The site on this target, a DUF1476 domain-containing protein from Rhodospirillales, poses a problem of mixed chemistry. Its largely helical surface sets nonpolar side chains among acidic and basic ones, so a binder has to cover greasy groups without stranding charges away from water or a partner. The binder is a helical miniprotein of 93 residues.

Target sequence: MTDLLREIEKGYEAKYKLDEEMRFKAMCRCSKMFGLWAADHLGLDGQQADEYARRLVRLTLDGPHADAVVDTVLTDFHTAEVRLTDSDTNAAYHRFYAVACEQIGSDYPTPLGTDHVQVGG

Starting binder: SEEERREIREILEEHAEELIELIKKGLGNPDELVRKVEDAVENSKTPDELLSKLVKVLRRFYRRVKEQPEPDPEVVREIEDLFDKFAVVMMML

Structure prediction before any mutation:
């Protein structure tokens, strides 16, 4: 559900103390990574994968909704009979958002937001 | 690379000029948003920062155009084209 996803995103935004501009970067980076991941499952490669990811980034540039990005991928996965559940796809988006926040946060490190060491392996 | 990031910056500056001209075409009082574009170009340290600021201005511009009683469909189309150009640049970063 959209509300749960927003709560998880707010947790990562707070952990890395992302301001408004950093959140924009994280959302766009997430959409790119998620789009390339989705393109791989759709059997797209090279330019086709880049074009697919770019379309998701384009949706993010309109502003407000992770929902539009995720819903686009869910629809395409259904059409292509990709063997991932909707829950799996939503979880992937969440994981990419966490990665994006971590990447953006490490460019602007804060002592309080990095007191947990990444789990190896 | 640094060379690729410099090229990306130059592409963004070209898109910023296009955005300025479109703002002047689309609004009766363009000065505030034109100044924001100019400030973004002058004060952004990285291509990522410049792109972020330009997209924020483009969103605000689009909102003002859509709020007009009869939005000019040519301006709306040109705004969409600029969003597509910024998405291409975002993929390069």
């Amino acid at each position: 559900m959209t509300d749960l996803l927003r709560e998880i995103e707010k947790g990562y935004e707070a952990k890395y103390k992302l301001d408004e501009e950093m959140r924009f970067k994280a959302m766009c980076r997430c959409s790119k990574m998620f789009g390339l991941w989705a393109a791989d499952h759709l059997g797209l490669d090279g330019q086709q994968a880049d074009e697919y990811a770019r379309r998701l980034v384009r949706l993010t540039l309109d502003g407000p909704h992770a929902d539009a990005v995720v819903d686009t991928v869910l629809t395409d996965f259904h059409t292509a009979e990709v063997r991932l559940t909707d829950s799996d796809t939503n979880a992937a988006y969440h994981r990419f958002y966490a990665v994006a926040c971590e990447q953006i946060g490490s460019d602007y490190p804060t002592p309080l937001g990095t007191d947990h060491v990444q789990v190896g392996g | 690379s640094e060379e690729e990031r410099r090229e990306i910056r130059e592409i963004l500056e070209e898109h910023a000029e296009e955005l300025i001209e479109l703002i002047k075409k689309g609004l009766g009082n363009p000065d505030e948003l034109v100044r924001k574009v100019e400030d973004a170009v002058e004060n952004s340290k990285t291509p990522d920062e410049l792109l972020s600021k330009l997209v924020k201005v483009l969103r605000r511009f689009y909102r003002r155009v859509k709020e007009q009683p009869e939005p000019d469909p040519e301006v709306v189309r040109e705004i969409e084209d600029l969003f597509d150009k910024f998405a291409v640049v975002m993929m390069m970063l």

All structures here are computational predictions, and every outcome is calculated from the modelled interface rather than measured.

The first candidate has glutamate in place of Asp48, in the binder's third helix, and aspartate in place of Ala87, in its fourth. The predicted interface is plausibly far less stable than at the start. Asp48 originally rests against target Lys25 and Ala87 against target Arg58, but the variant finds no reliable binding position. A carboxylate may be hard to accommodate where a methyl group sat, even beside an arginine.

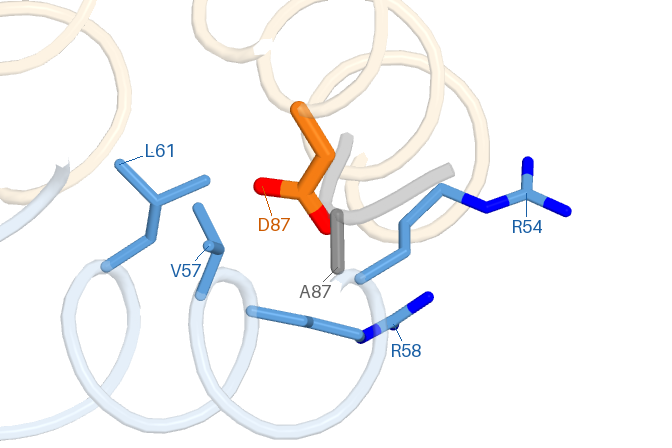
Aspartate in place of Ala87, with the old side chain gray, the new one orange and target Arg54, Val57, Arg58 and Leu61 blue. Only one of the repeated predictions is pictured each time, with dashes for its possible hydrogen bonds; the text follows the consensus of the predictions, so the two can differ.

Next come lysine in place of Glu49, serine in place of Arg59 and tryptophan in place of Met90. Predicted binding is much lower than for the starting design. Lys49 trades a like-charge encounter with target Glu21 for contact with target Tyr108, while Ser59 gives up Arg59's contact with target Asp62. Trp90 keeps methionine's partners, target Cys28 and Val57, and adds Lys25, but the binder's Glu80 loses its salt bridge to target Arg58. The bulky ring may be shifting the fourth helix.

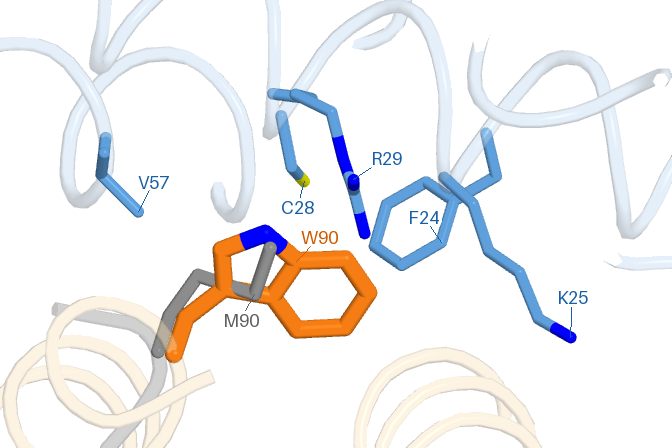
Tryptophan in place of Met90, with target Phe24, Lys25, Cys28, Arg29 and Val57.

Carrying glutamate in place of Met90 and methionine in place of Leu93, its last residue, the binder is expected to attach less firmly. Glu90 lies against the same target Cys28 and Val57, which offer its charge no compensation. Met93 only grazes target Arg29, and the binder's Glu80 again loses its bridge. The starting design remains the best so far.

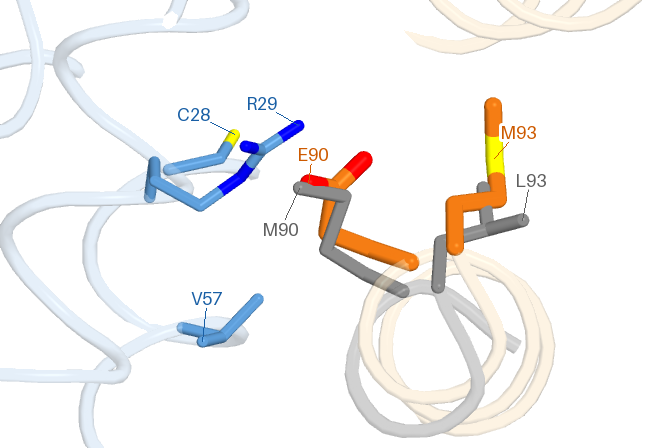
Glutamate in place of Met90 and methionine in place of Leu93, with target Cys28, Arg29 and Val57.

With methionine in place of Ser52 and lysine in place of Tyr62, both in the third helix, association is predicted to be favored over the best design so far. Serine contacted only target Phe24; the longer, flexible methionine also lies along Glu20 and Glu21. Where tyrosine had no lasting contact, the binder's Lys62 forms a salt bridge with the target's Asp62, despite target Arg58 nearby. The binder's Lys56 also pairs with target Glu20, and its Arg59 hydrogen-bonds to the backbone of target Thr60. Both changes are carried forward.

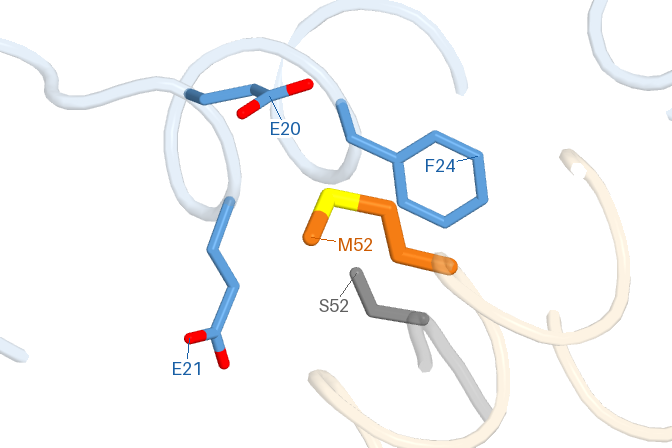
Methionine in place of Ser52, with target Glu20, Glu21 and Phe24.

The binder bearing alanine in place of Val37, alanine in place of Leu51 and threonine in place of Val88 is modelled to engage the target more tightly than the best design so far. Position 37, in the second helix, makes no persistent target contact either way, while positions 51 and 88 draw back from target Phe24 and Arg54 respectively. The binder's Met90 now reaches target Phe24 and Leu61 and leaves Val57. Smaller neighbors may let the helices settle differently, though the contacts do not single out a cause. All three changes are kept, and later candidates build on them.

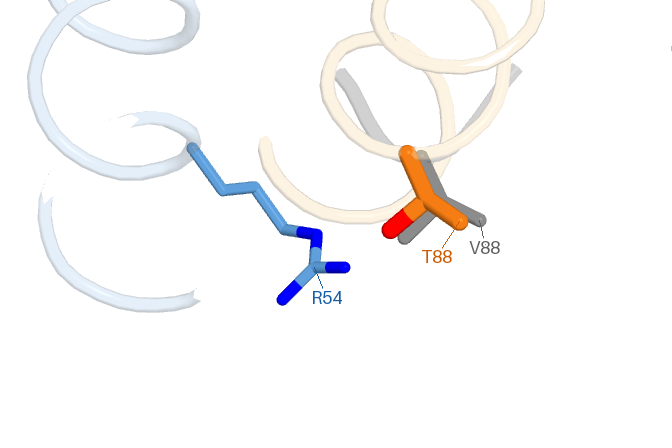
Threonine in place of Val88, with target Arg54.

The predicted effect of leucine in place of Val55 and alanine in place of Leu93 is a reduction in binding. Leu55 covers the same target Phe24 and Leu61 as valine, so its extra carbon finds no new partner. The binder's tail loses a backbone hydrogen bond to target Arg29, and its Arg59 loses the one to target Thr60. Either loss could contribute.

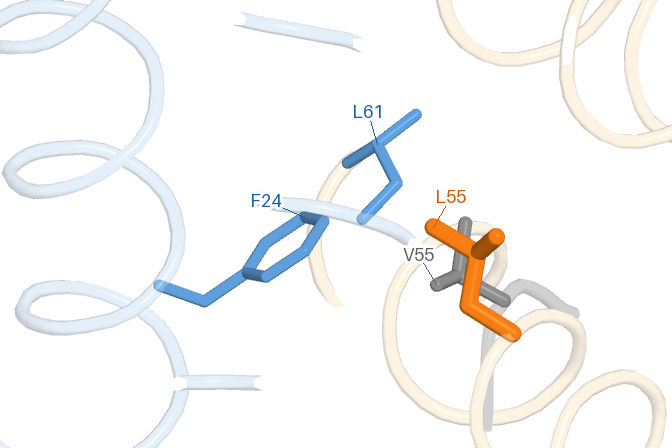
Leucine in place of Val55, with target Phe24 and Leu61.

After phenylalanine in place of Glu80 and glutamine in place of Asp84, the modelled interface is plausibly about as stable as before. Both fourth-helix acids formed salt bridges with target Arg58, and both replacements lie against it instead. Arginine's flat head and long stem suit such packing, which may offset the lost charge pairs. Neither change is kept.

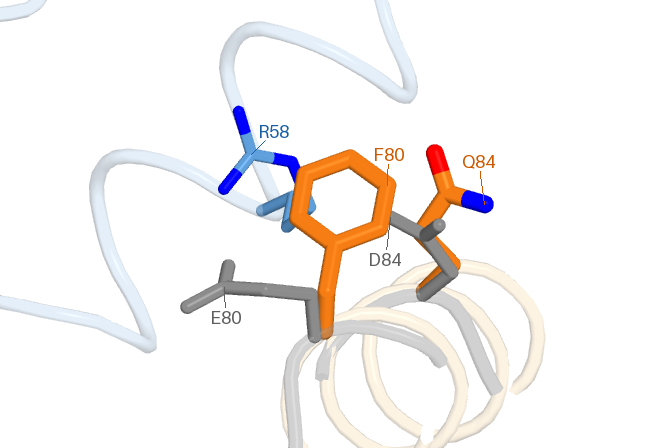
Phenylalanine in place of Glu80 and glutamine in place of Asp84, with target Arg58.

For arginine in place of Glu49, leucine in place of Phe83 and lysine in place of Ala87, predicted binding is far lower. No dependable complex emerges, so the explanation rests on the old contacts. Glu49 had a backbone hydrogen bond with target Glu21, Phe83 spanned target Arg58, Leu61 and Asp62, and Ala87 fitted against target Val57 and Arg58. Lysine there would bring both bulk and positive charge up to an arginine.

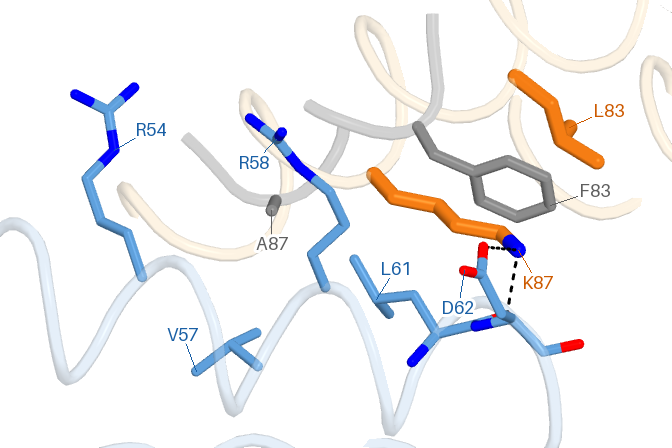
Lysine in place of Ala87 and leucine in place of Phe83, with target Arg54, Val57, Arg58, Leu61 and Asp62.

Carrying tyrosine in place of Lys62 and glycine in place of Met90, the binder is expected to attach with about equal firmness. The salt bridge to target Asp62 disappears, and glycine keeps little of methionine's hold on target Phe24, Cys28 and Leu61. However, the binder's Ala51 and Leu93 close in on target Phe24, perhaps making up the difference. Lys62 and Met90 stay, though neither looks indispensable.

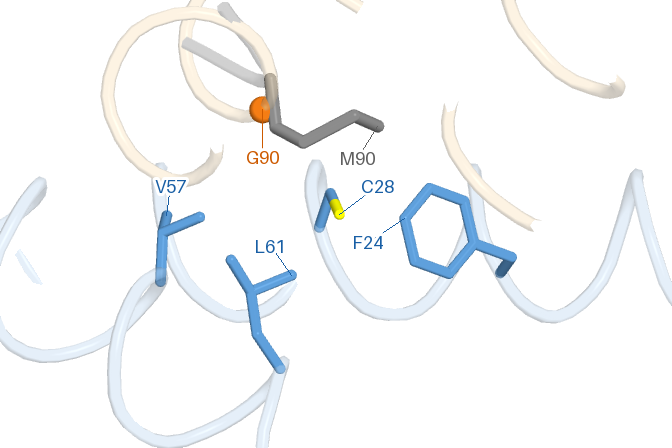
Glycine in place of Met90, with target Phe24, Cys28, Val57 and Leu61.

With tyrosine in place of Phe83 and leucine in place of Ala87, predicted association is strongly disfavored relative to the best design so far. Tyr83 keeps the ring's contacts and adds a hydrogen bond to target Asp62, while Leu87 reaches target Arg54 and Leu61 but leaves Arg58. Across the interface, the binder's Thr46 and Asp48 lose their holds on target Glu21 and Lys25. Extra bulk on the fourth helix may be levering that edge away.

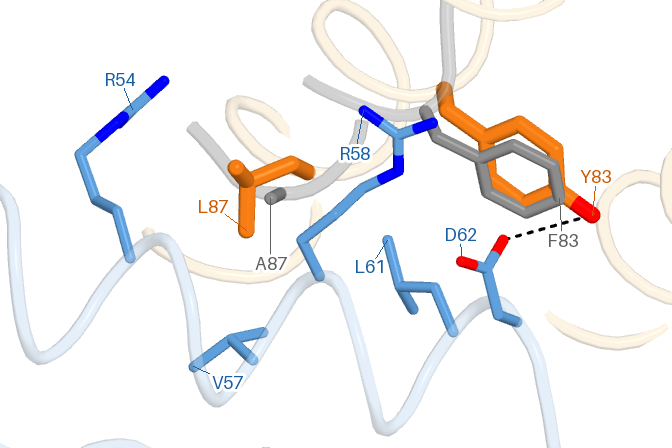
Leucine in place of Ala87 and tyrosine in place of Phe83, with target Arg54, Val57, Arg58, Leu61 and Asp62.

The binder bearing glutamine in place of Asp48, tyrosine in place of Ala51 and glutamate in place of Met91 is modelled to engage the target far less tightly. Gln48 gives up a salt bridge to target Lys25, while Tyr51 gains contact with target Phe24 and Leu61. Met91, late in the fourth helix, lay across target Lys32, Ala53, Arg54 and Val57, with a backbone hydrogen bond to Lys32. Glu91 offers just a salt bridge to Arg54, probably a poor exchange for that broad coverage.

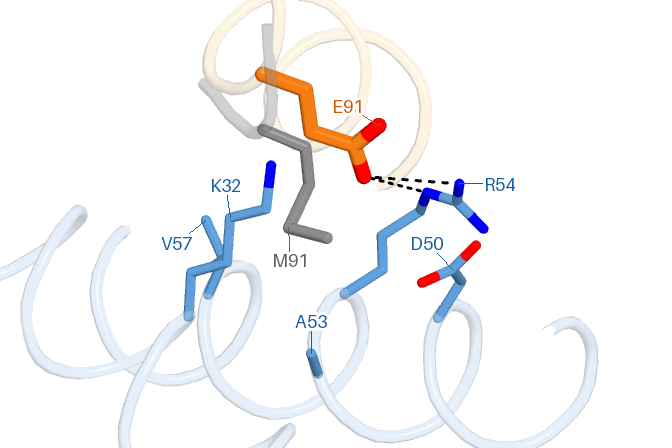
Glutamate in place of Met91, with target Lys32, Asp50, Ala53, Arg54 and Val57.

The computed effect of tyrosine in place of both Ala51 and Val55 is roughly neutral. This time Tyr51 only brushes target Leu61. Tyr55 retains valine's contacts with target Phe24 and Leu61 and hydrogen-bonds to the Leu61 backbone, while the binder's Thr46 loses its bond to target Glu21. This face of the third helix appears able to take large rings, without net benefit, and neither is kept.

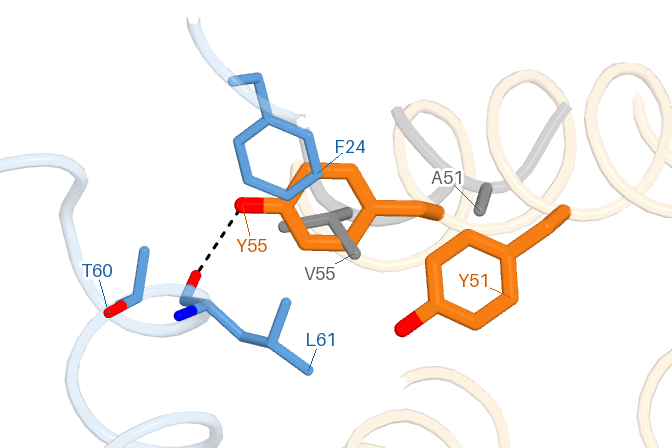
Tyrosine in place of Ala51 and Val55, with target Phe24, Thr60 and Leu61.

After asparagine in place of Arg5, valine in place of Ala51 and leucine in place of Ala87, the predicted interface is plausibly less stable. Asn5 removes a first-helix positive charge from near target Lys25, and Val51, like alanine, hardly meets target Phe24. Leu87 again spreads onto target Arg54 and Leu61, but the binder's Met91 loses its bond to target Lys32 and its contact with Ala53. Crowding at position 87 is a reasonable suspect.

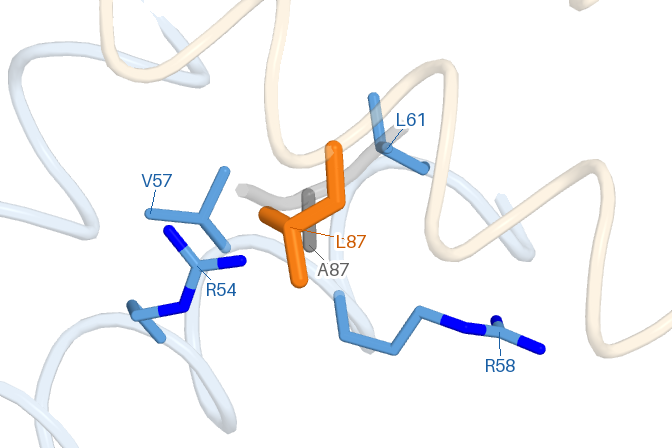
Leucine in place of Ala87, with target Arg54, Val57, Arg58 and Leu61.

For lysine in place of Glu14 and glutamine in place of Glu49, predicted binding is essentially steady. Position 14, in the first helix, stays clear of the target. Gln49 sheds the repulsion with target Glu21 but also the backbone hydrogen bond, and the two may cancel. The best design so far is unchanged.

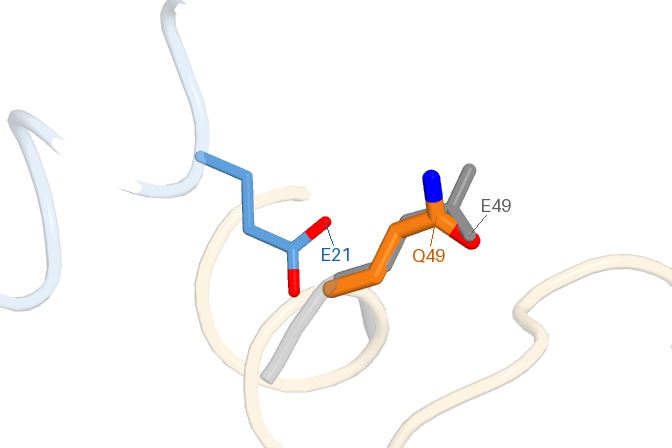
Glutamine in place of Glu49, with target Glu21.

Carrying isoleucine in place of Met52 and tyrosine in place of Arg59, the binder is expected to attach less firmly. The shorter, branched Ile52 no longer reaches target Glu20. Arg59 hydrogen-bonded to the backbones of target Thr60 and Leu61 and lay against Gly63; tyrosine merely leans on target Asp62. Arginine's several donors probably suit the exposed carbonyls where that target helix ends.

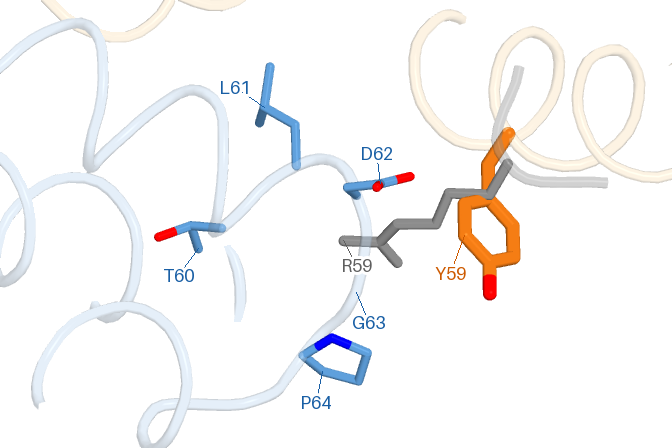
Tyrosine in place of Arg59, with target Thr60, Leu61, Asp62, Gly63 and Pro64.

With isoleucine in place of Arg59 and serine in place of Phe83, predicted association is disfavored relative to the best design so far. Isoleucine has no side-chain donor for those carbonyls and scarcely reaches target Leu61. Ser83 retains target Arg58 but loses Leu61 and Asp62. Both changes thus loosen the hold around the same helix end, a likely reason for the decline.

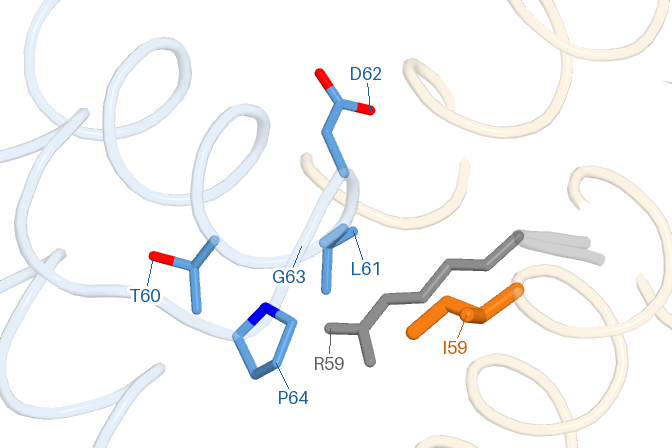
Isoleucine in place of Arg59, with target Thr60, Leu61, Asp62, Gly63 and Pro64.

The binder bearing threonine in place of Glu80, valine in place of Phe86 and glutamine in place of Met91 is modelled to engage the target far less tightly. Thr80 exchanges the salt bridge to target Arg58 for simple contact, and Val86 meets target Leu61 more fully than phenylalanine did. Gln91 keeps only target Arg54 of methionine's partners. As with glutamate, a polar tip seems ill suited to the patch around target Ala53 and Val57.

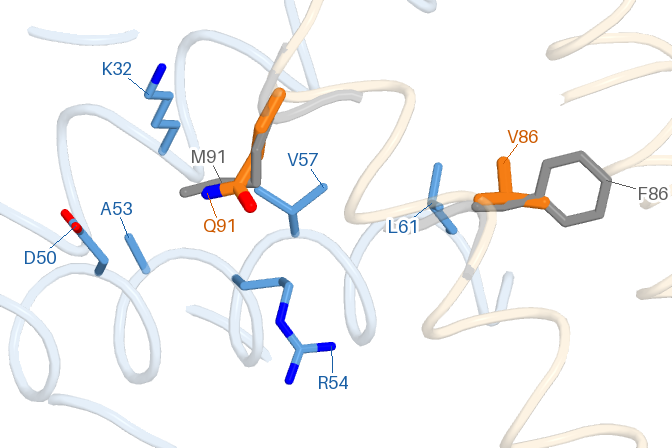
Glutamine in place of Met91 and valine in place of Phe86, with target Lys32, Asp50, Ala53, Arg54, Val57 and Leu61.

The predicted effect of serine in place of Glu49 and leucine in place of Glu80 is a large reduction in binding. The old residues bonded to target Glu21 and Arg58 respectively, and the variant cannot be placed on the target with confidence. Since other candidates tolerate losing either interaction, the contacts do not explain so large a drop.

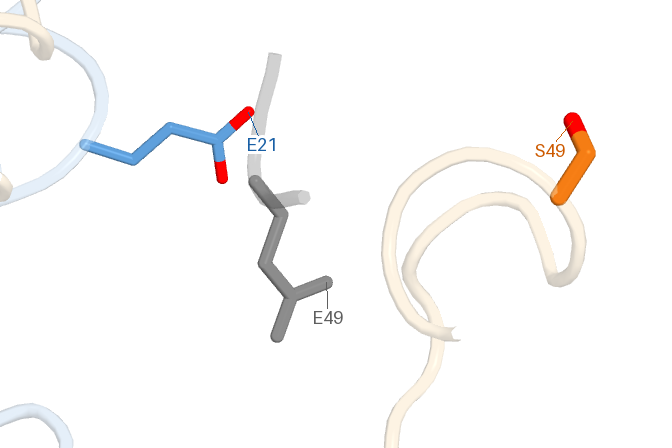
Serine in place of Glu49 beside target Glu21, with the variant laid onto the earlier design's pose.

The best design overall carries Ala37, Ala51, Met52, Lys62 and Thr88. Its interface is confidently modelled, and its predicted binding is far better than that of the starting design.

Final binder: SEEERREIREILEEHAEELIELIKKGLGNPDELVRKAEDAVENSKTPDELAMKLVKVLRRFKRRVKEQPEPDPEVVREIEDLFDKFATVMMML

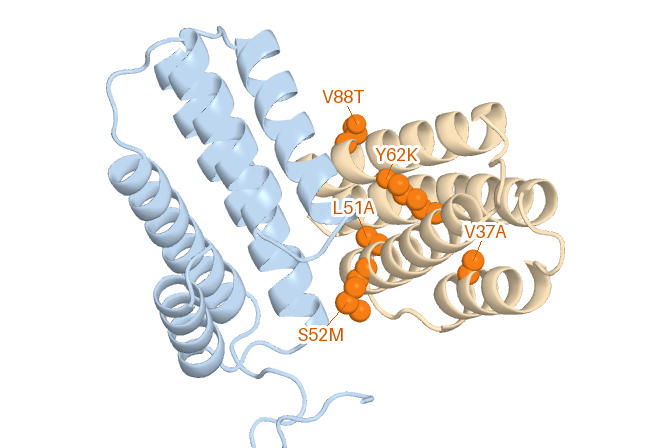
The whole final complex, with the target pale blue, the binder pale orange and the side chains that differ from the start as orange spheres.

Because every candidate combines changes, the preferences at single positions are inferences. The predictions favor a binder whose third and fourth helices cover the target's nonpolar Phe24, Val57 and Leu61. On the binder, that means a long, flexible side chain such as methionine at 52, valine or a tolerated tyrosine at 55, phenylalanine at 83, a small alanine at 87 and methionine at 91. Methionine suits 90, although glycine can be accommodated.

Around that core, the predictions favor the binder's Arg59 donating hydrogen bonds to the backbone of target Thr60 and Leu61. Its Asp48, Lys56 and Lys62 complement target Lys25, Glu20 and Asp62 respectively, while its Glu80 and Asp84 pair with target Arg58, where packing can also serve. The changes to avoid are bulk or charge at binder position 87, polar tips at 91, glutamate or tryptophan at 90, and replacing Arg59 or Phe83. An extra contact is unlikely to help if it pulls the binder away from the target elsewhere.